User: How does this 64-residue minibinder sit on its target, a BlaI/MecI/CopY family transcriptional regulator from Bacteroidota?

Target: MKLLSSNKPSEGELEILQILWKKEAATVREVYEEISLNKECAYTTTLKLMQIMFDKQLVVRDNSQKTHIYKPNVSKEKTQKLMLGKMVNSLFAGSTSQLILQALGSEKPSDAELEQIQDMLDKLKSE

Starting design: MSPATERRLSERLALLLEAAAATGDEETARALARRARRVARRGNARMREDVREFFILFFGSPND

Computed backbone of the complex, before any changes:
Amino acid sequence: MKLLSSNKPSEGELEILQILWKKEAATVREVYEEISLNKECAYTTTLKLMQIMFDKQLVVRDNSQKTHIYKPNVSKEKTQKLMLGKMVNSLFAGSTSQLILQALGSEKPSDAELEQIQDMLDKLKSE
Amino acid sequence: MSPATERRLSERLALLLEAAAATGDEETARALARRARRVARRGNARMREDVREFFILFFGSPND
């Protein structure tokens, strides 16, 4: 985990990271324009959030030009793994990852739950 | 919602999201994530938030 006091990016920070992972580098204006294609957003909100992300080391800033260029400082793959792990841990209310593996067949689930799990597993195995 | 029901939904949701993240086939991953969204609708606000974040993180958009 690269974050000092913060555990994970917020939803807004993830949206910005997705844009930066796709563009590789962007100005605040470019990020704002991309977000604005999908939802209403104020430029100043984007600016503030990107400054927060810089302070949290989620992005780096290139000051060699008069317009600052931002780049992601965290990889998409690592962020996906970390956030999935946090989602899973939160869903199990503090359970460990081994308890998740154990839950795949530990408690006596209902017949309906068993069918859903089996269908998902079958789908993953087919191919 | 009872604590037992909440735990069962949470376990099902975690399984679906892990499976969606593990598959290399985008169509299958989206189908698993859509099933996770259906599970989260029966659940609490945290579950729905987790699915929304999953869609952004893995598919680039909160909607599908």
């Amino acid at each position: 985990m690269k974050l000092l006091s913060s555990n994970k990016p917020s939803e807004g920070e993830l949206e910005i990271l997705q844009i930066l992972w796709k563009k590789e580098a962007a100005t605040v204006r470019e990020v704002y324009e991309e977000i604005s294609l999908n939802k209403e957003c104020a430029y100043t909100t984007t600016l503030k959030l990107m400054q927060i992300m810089f302070d949290k080391q989620l992005v780096v800033r290139d000051n060699s030009q008069k317009t600052h260029i931002y780049k992601p400082n965290v990889s998409k793959e690592k962020t996906q793994k970390l956030m999935l792990g946090k989602m899973v841990n939160s869903l199990f209310a503090g359970s460990t990852s081994q308890l998740i593996l154990q839950a795949l067949g530990s408690e006596k689930p209902s017949d309906a739950e068993l069918e859903q799990i089996q269908d998902m597993l079958d789908k993953l195995k087919s191919e | 919602m009872s604590p037992a029901t909440e735990r069962r939904l949470s376990e099902r949701l975690a399984l679906l999201l892990e499976a969606a993240a593990a598959t290399g086939d985008e169509e299958t991953a989206r189908a698993l994530a859509r099933r996770a969204r259906r599970v989260a609708r029966r659940g609490n606000a945290r579950m729905r938030e987790d699915v929304r974040e999953f869609f952004i993180l893995f598919f680039g958009s909160p909607n599908d």

Model: Every structure and binding effect here is computed, not measured. Binder helix 1 lies against target V88, L91 and F92. Helix 3 meets target L14, Q80, M83, L84 and M87, and forms salt bridges with target K8 and E11.

User: The first trial makes S to W at position 10, R to N at position 35 and R to N at position 52. S10 touches target L91, R35 in helix 2 has no steady partner, and R52 pairs with target E11. What happens to binding?

Model: Predicted binding gets much weaker, with no reliable pose. Losing the salt bridge may contribute, but no mutation is isolated.

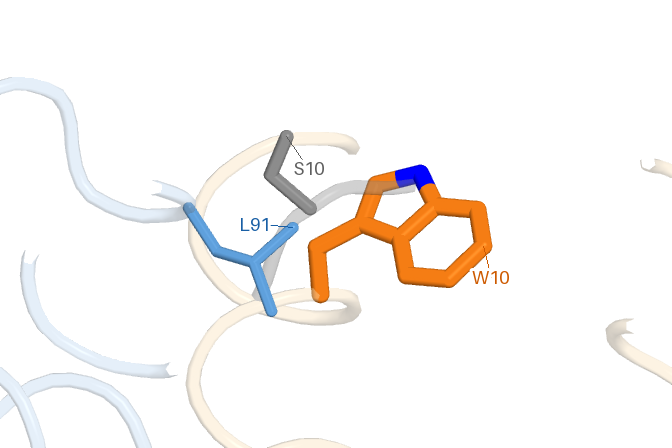
S to W at position 10, overlaid on the earlier pose near target L91, with the old side chain gray, the new orange and the target blue. Throughout, dashed lines are the polar contacts of just the one model drawn; the text goes by what most predictions agree on, which may be fewer bonds.

User: Does R to L at position 52 with L to N at position 57 bind more tightly or loosely? R52 pairs with target E11; L57 touches target L14, Q80 and M83.

Model: Far more loosely, by prediction, and placement is uncertain. Removing both a charge pair and hydrophobic packing probably unseats helix 3.

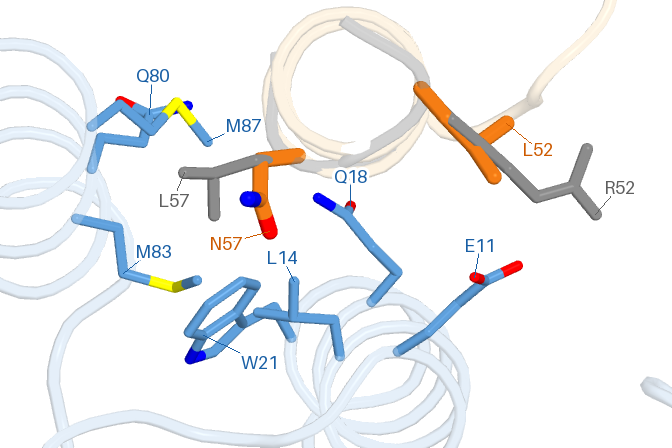
Mutations to L52 and N57, overlaid on the earlier pose near target E11, L14, Q80 and M83.

User: How does L to G at position 13, which rests on target L91, change engagement?

Model: It weakens modelled engagement, leaving no dependable pose. Glycine likely costs both packing and helix stability.

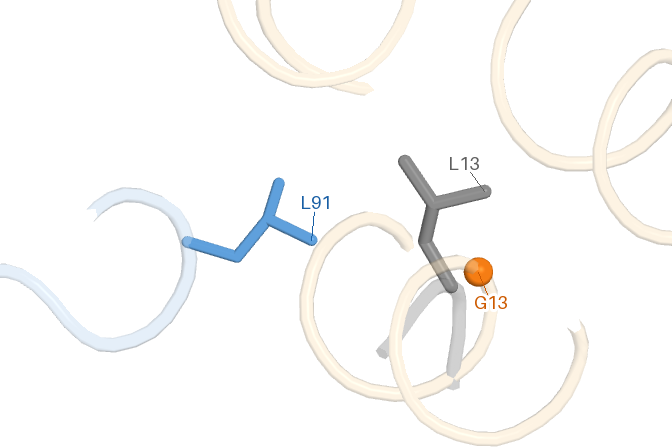
L to G at position 13, overlaid on the earlier pose near target L91.

User: L15 touches target I117 and M120. Does R there, L to R at position 15, retain less affinity?

Model: No, it is predicted to hold more and becomes the running best. R15 has no steady partner, but binder R12 gains a salt bridge to target E127, while L16 and E18 reach target L124 and I100. The benefit may be indirect.

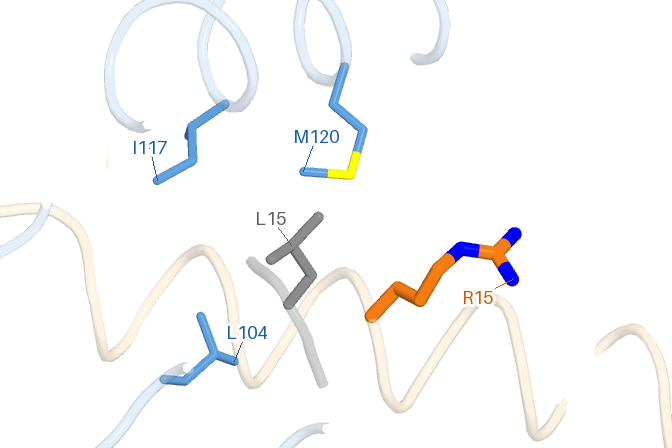
L to R at position 15, near target L104, I117 and M120.

User: Do E to R at position 49 and E to I at position 53 damage the interface? E49 lacks steady contacts; E53 pairs with target K8 and touches target L14.

Model: No, predicted binding benefits greatly, and both carry forward. I53 settles against target M87, while R49 grazes target E11. Hydrophobic packing and less negative charge near that glutamate could each help.

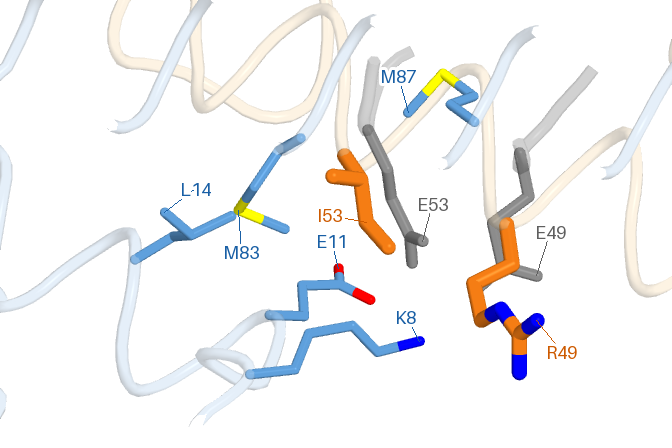
Mutations to R49 and I53, near target K8, E11, L14 and M87.

User: A14 sits against target L91 and F92. Is the effect of A to G at position 14 positive, negative or null?

Model: Roughly null in the prediction, so alanine stays. G14 only skims that patch; a new contact between binder A21 and target L84 may compensate.

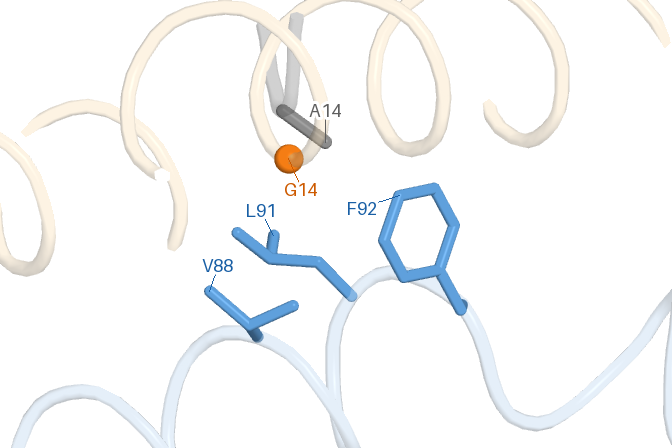
A to G at position 14, near target V88, L91 and F92.

User: What happens with E to L at position 18 and I to N at position 56? E18 touches target V88; I56 lies against target E11, L14 and E15.

Model: Predicted binding gets much weaker. L18 reaches more hydrophobic residues and N56 hydrogen-bonds to the target E11 backbone, but binder S10 loses a hydrogen bond to target L91. Replacing isoleucine's nonpolar surface may outweigh the gains.

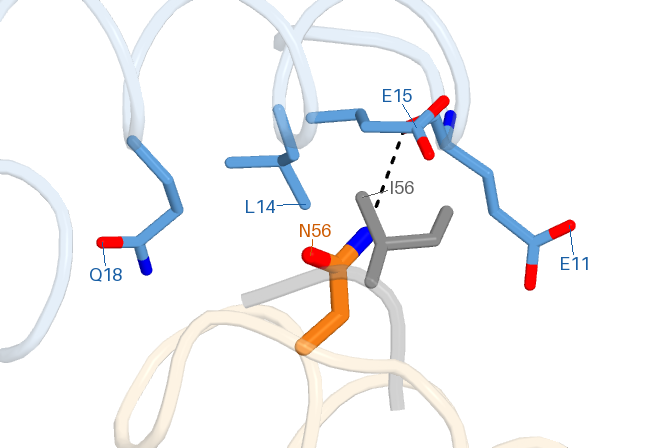
I to N at position 56, near target E11, L14, E15 and Q18.

User: The next trial makes R to K at position 46, D to Y at position 50 and N to Y at position 63. R46 hydrogen-bonds to target S90, D50 touches target M87, and loop residue N63 lacks steady contacts. Tighter or looser?

Model: Tighter, as modelled, and all three join the running best. K46 keeps the hydrogen bond, and Y63 brushes target K39. Y50 covers target M87, S90 and L91 and hydrogen-bonds to that serine. Its ring plausibly suits this largely nonpolar patch, though its contribution isn't isolated.

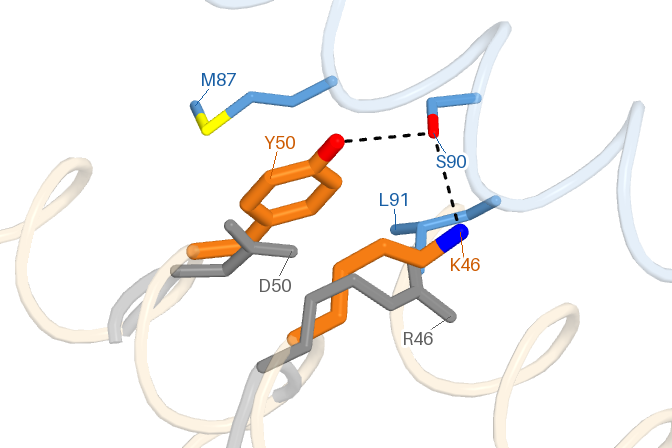
Mutations to K46 and Y50, near target M87, S90 and L91.

User: How do R to H at position 7 and I to K at position 53 change engagement? R7 touches target S95; I53 touches target E11 and M87.

Model: They weaken predicted engagement. H7 hydrogen-bonds to target S95 and K53 to the target P9 backbone, but binder A14 and F58 lose some packing. A charge beside target M87 may be costly.

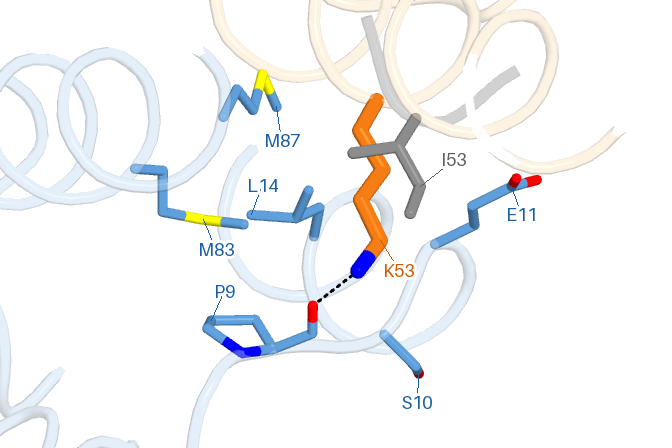
I to K at position 53, near target P9, E11, L14 and M87.

User: Take A to G at position 14, T to R at position 28 and A to I at position 33. A14 touches target L91 and F92; the others, in helix 2, lack steady contacts. Does this retain less affinity?

Model: Yes, far less by prediction. G14 makes only glancing contact, R28 and I33 find no partners, and binder R52 loses packing against target E11. The contacts don't explain so large a drop. Since glycine alone is tolerated earlier, the combination may strain the fold.

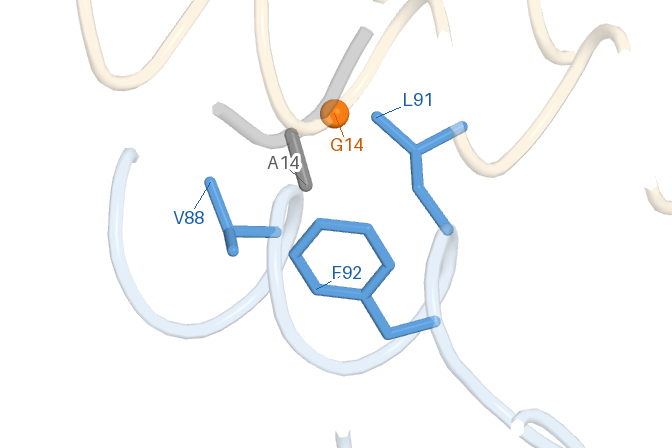
A to G at position 14, beside target V88, L91 and F92.

User: Do E to D at position 11, R to F at position 52 and L to Y at position 57 damage the interface? Binder E11 touches target F92, R52 pairs with target E11, and L57 meets target T79, Q80 and M83.

Model: Yes, predicted binding suffers badly, and no clear pose emerges. A lost salt bridge and crowding at 57 are possible causes.

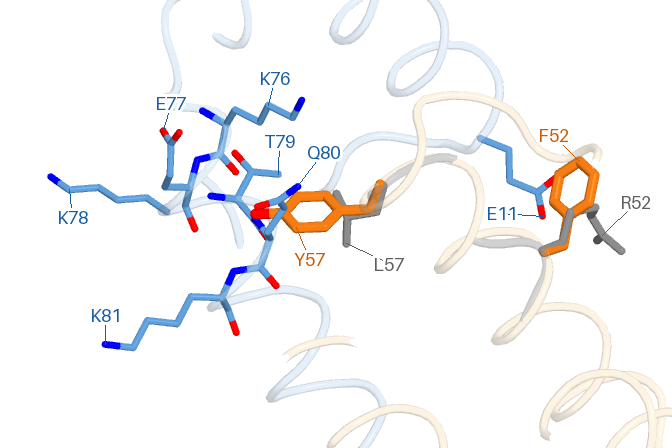
Mutations to F52 and Y57, overlaid on the earlier pose near target E11, T79 and Q80.

User: L13 rests on target L91, and R49 grazes target E11. Is L to A at position 13 with R to V at position 49 positive, negative or null?

Model: Strongly negative, as computed, with no trustworthy pose. Like glycine, alanine may be too short at 13, though V49 could contribute.

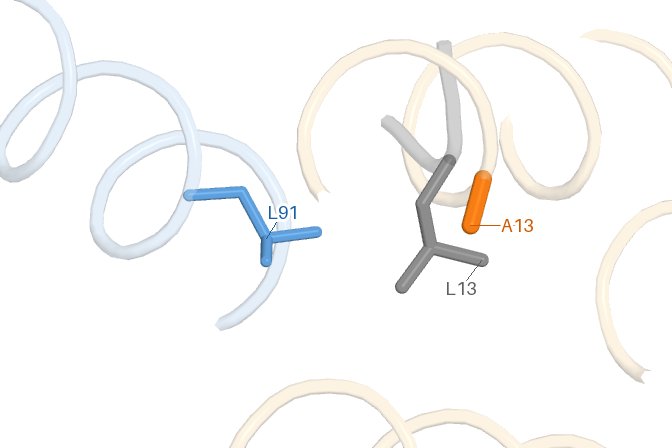
L to A at position 13, overlaid on the earlier pose near target L91.

User: What happens with F to V at position 54 and F to Y at position 58? Both phenylalanines touch target L84, and F58 also meets target Q80.

Model: Modelled binding gets weaker. V54 hardly reaches target L84 and M87, and Y58 keeps only target Q80. Poorer coverage of that leucine is the likely cost.

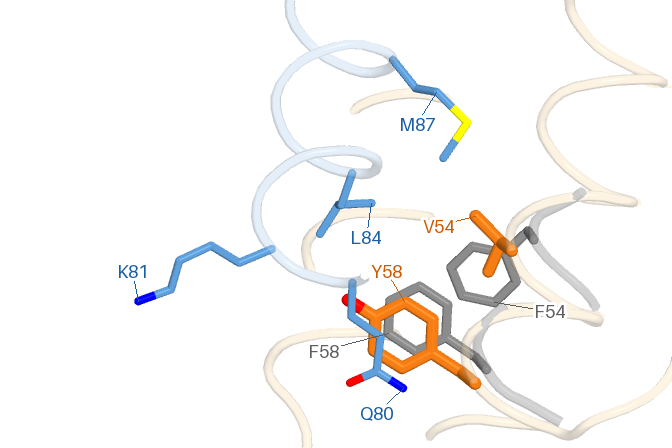
Mutations to V54 and Y58, near target Q80, L84 and M87.

User: Consider E to D at position 11, A to R at position 14 and F to Y at position 54. Binder E11 and A14 touch target F92, A14 also target L91, and F54 target L84. Tighter or looser?

Model: Far looser in the prediction, without a settled pose. Arginine may fit poorly against this hydrophobic patch, but the mutations can't be separated.

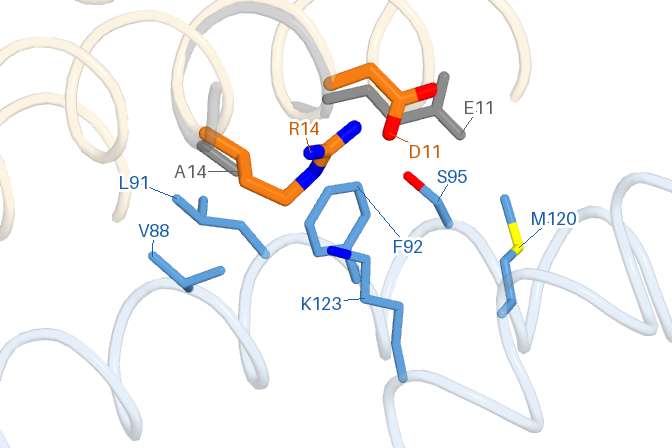
Mutations to D11 and R14, overlaid on the earlier pose near target V88, L91 and F92.

User: How do K to Q at position 46 and L to E at position 57 change engagement? K46 hydrogen-bonds to target S90; L57 meets target T79, Q80 and M83.

Model: They greatly weaken predicted engagement, leaving placement unresolved. Burying a carboxylate in leucine's place is probably unfavorable.

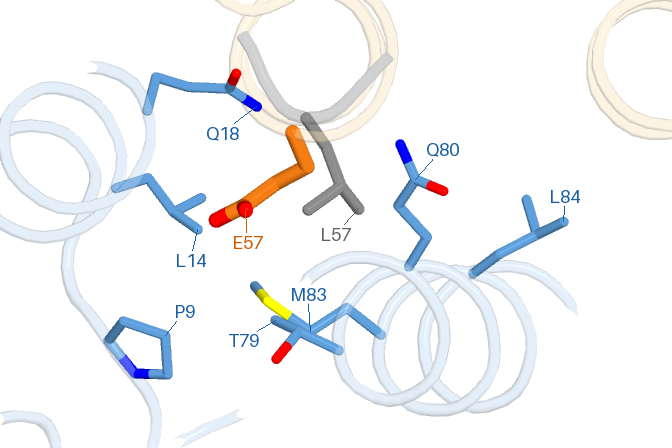
L to E at position 57, overlaid on the earlier pose near target T79, Q80 and M83.

User: Take A to F at position 14, E to F at position 18 and M to R at position 47. A14 touches target L91 and F92, E18 meets target V88, and M47 brushes target L91. Does this retain less affinity?

Model: Yes, computed affinity is far lower. F18 spreads across target L84, M87, V88, L91 and F92, while F14 and R47 make scant contact. The pose shifts, and binder R7, S10 and L13 lose contacts, suggesting that added bulk displaces helix 1.

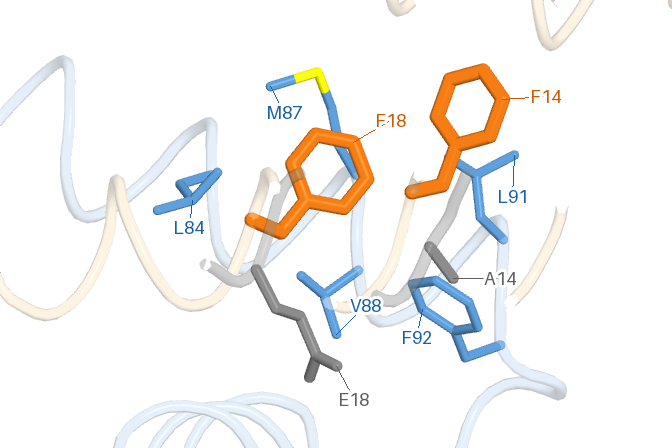
Mutations to F14 and F18 near target V88, L91 and F92, with the old binder overlaid on the new pose.

User: Which design is best overall?

Model: The one carrying R15, K46, R49, Y50, I53 and Y63, which is predicted to bind far better than the start.

Final design: MSPATERRLSERLARLLEAAAATGDEETARALARRARRVARRGNAKMRRYVRIFFILFFGSPYD

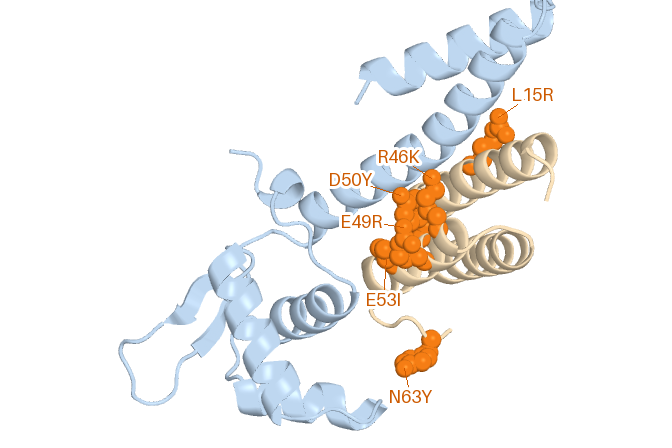
The final complex, target pale blue and binder pale orange, with changed side chains as orange spheres.

User: What does this target want from a binder?

Model: The predictions favor a hydrophobic face on helix 3: Y50 and I53 against target M87, F54 and F58 against target L84, I56 against target L14, and L57 against target M83. Polar contacts flank it, with K46 reaching target S90 and R52 pairing with target E11.

On helix 1, they favor leucine at 13 against target L91, a small residue at 14, and arginine over leucine at 15. They disfavor shortening 13 or 54, adding bulk at 14, removing the charge at 52, and placing polar side chains at 53, 56 or 57. Most of these preferences are inferred from combined mutations, so each position's share remains uncertain.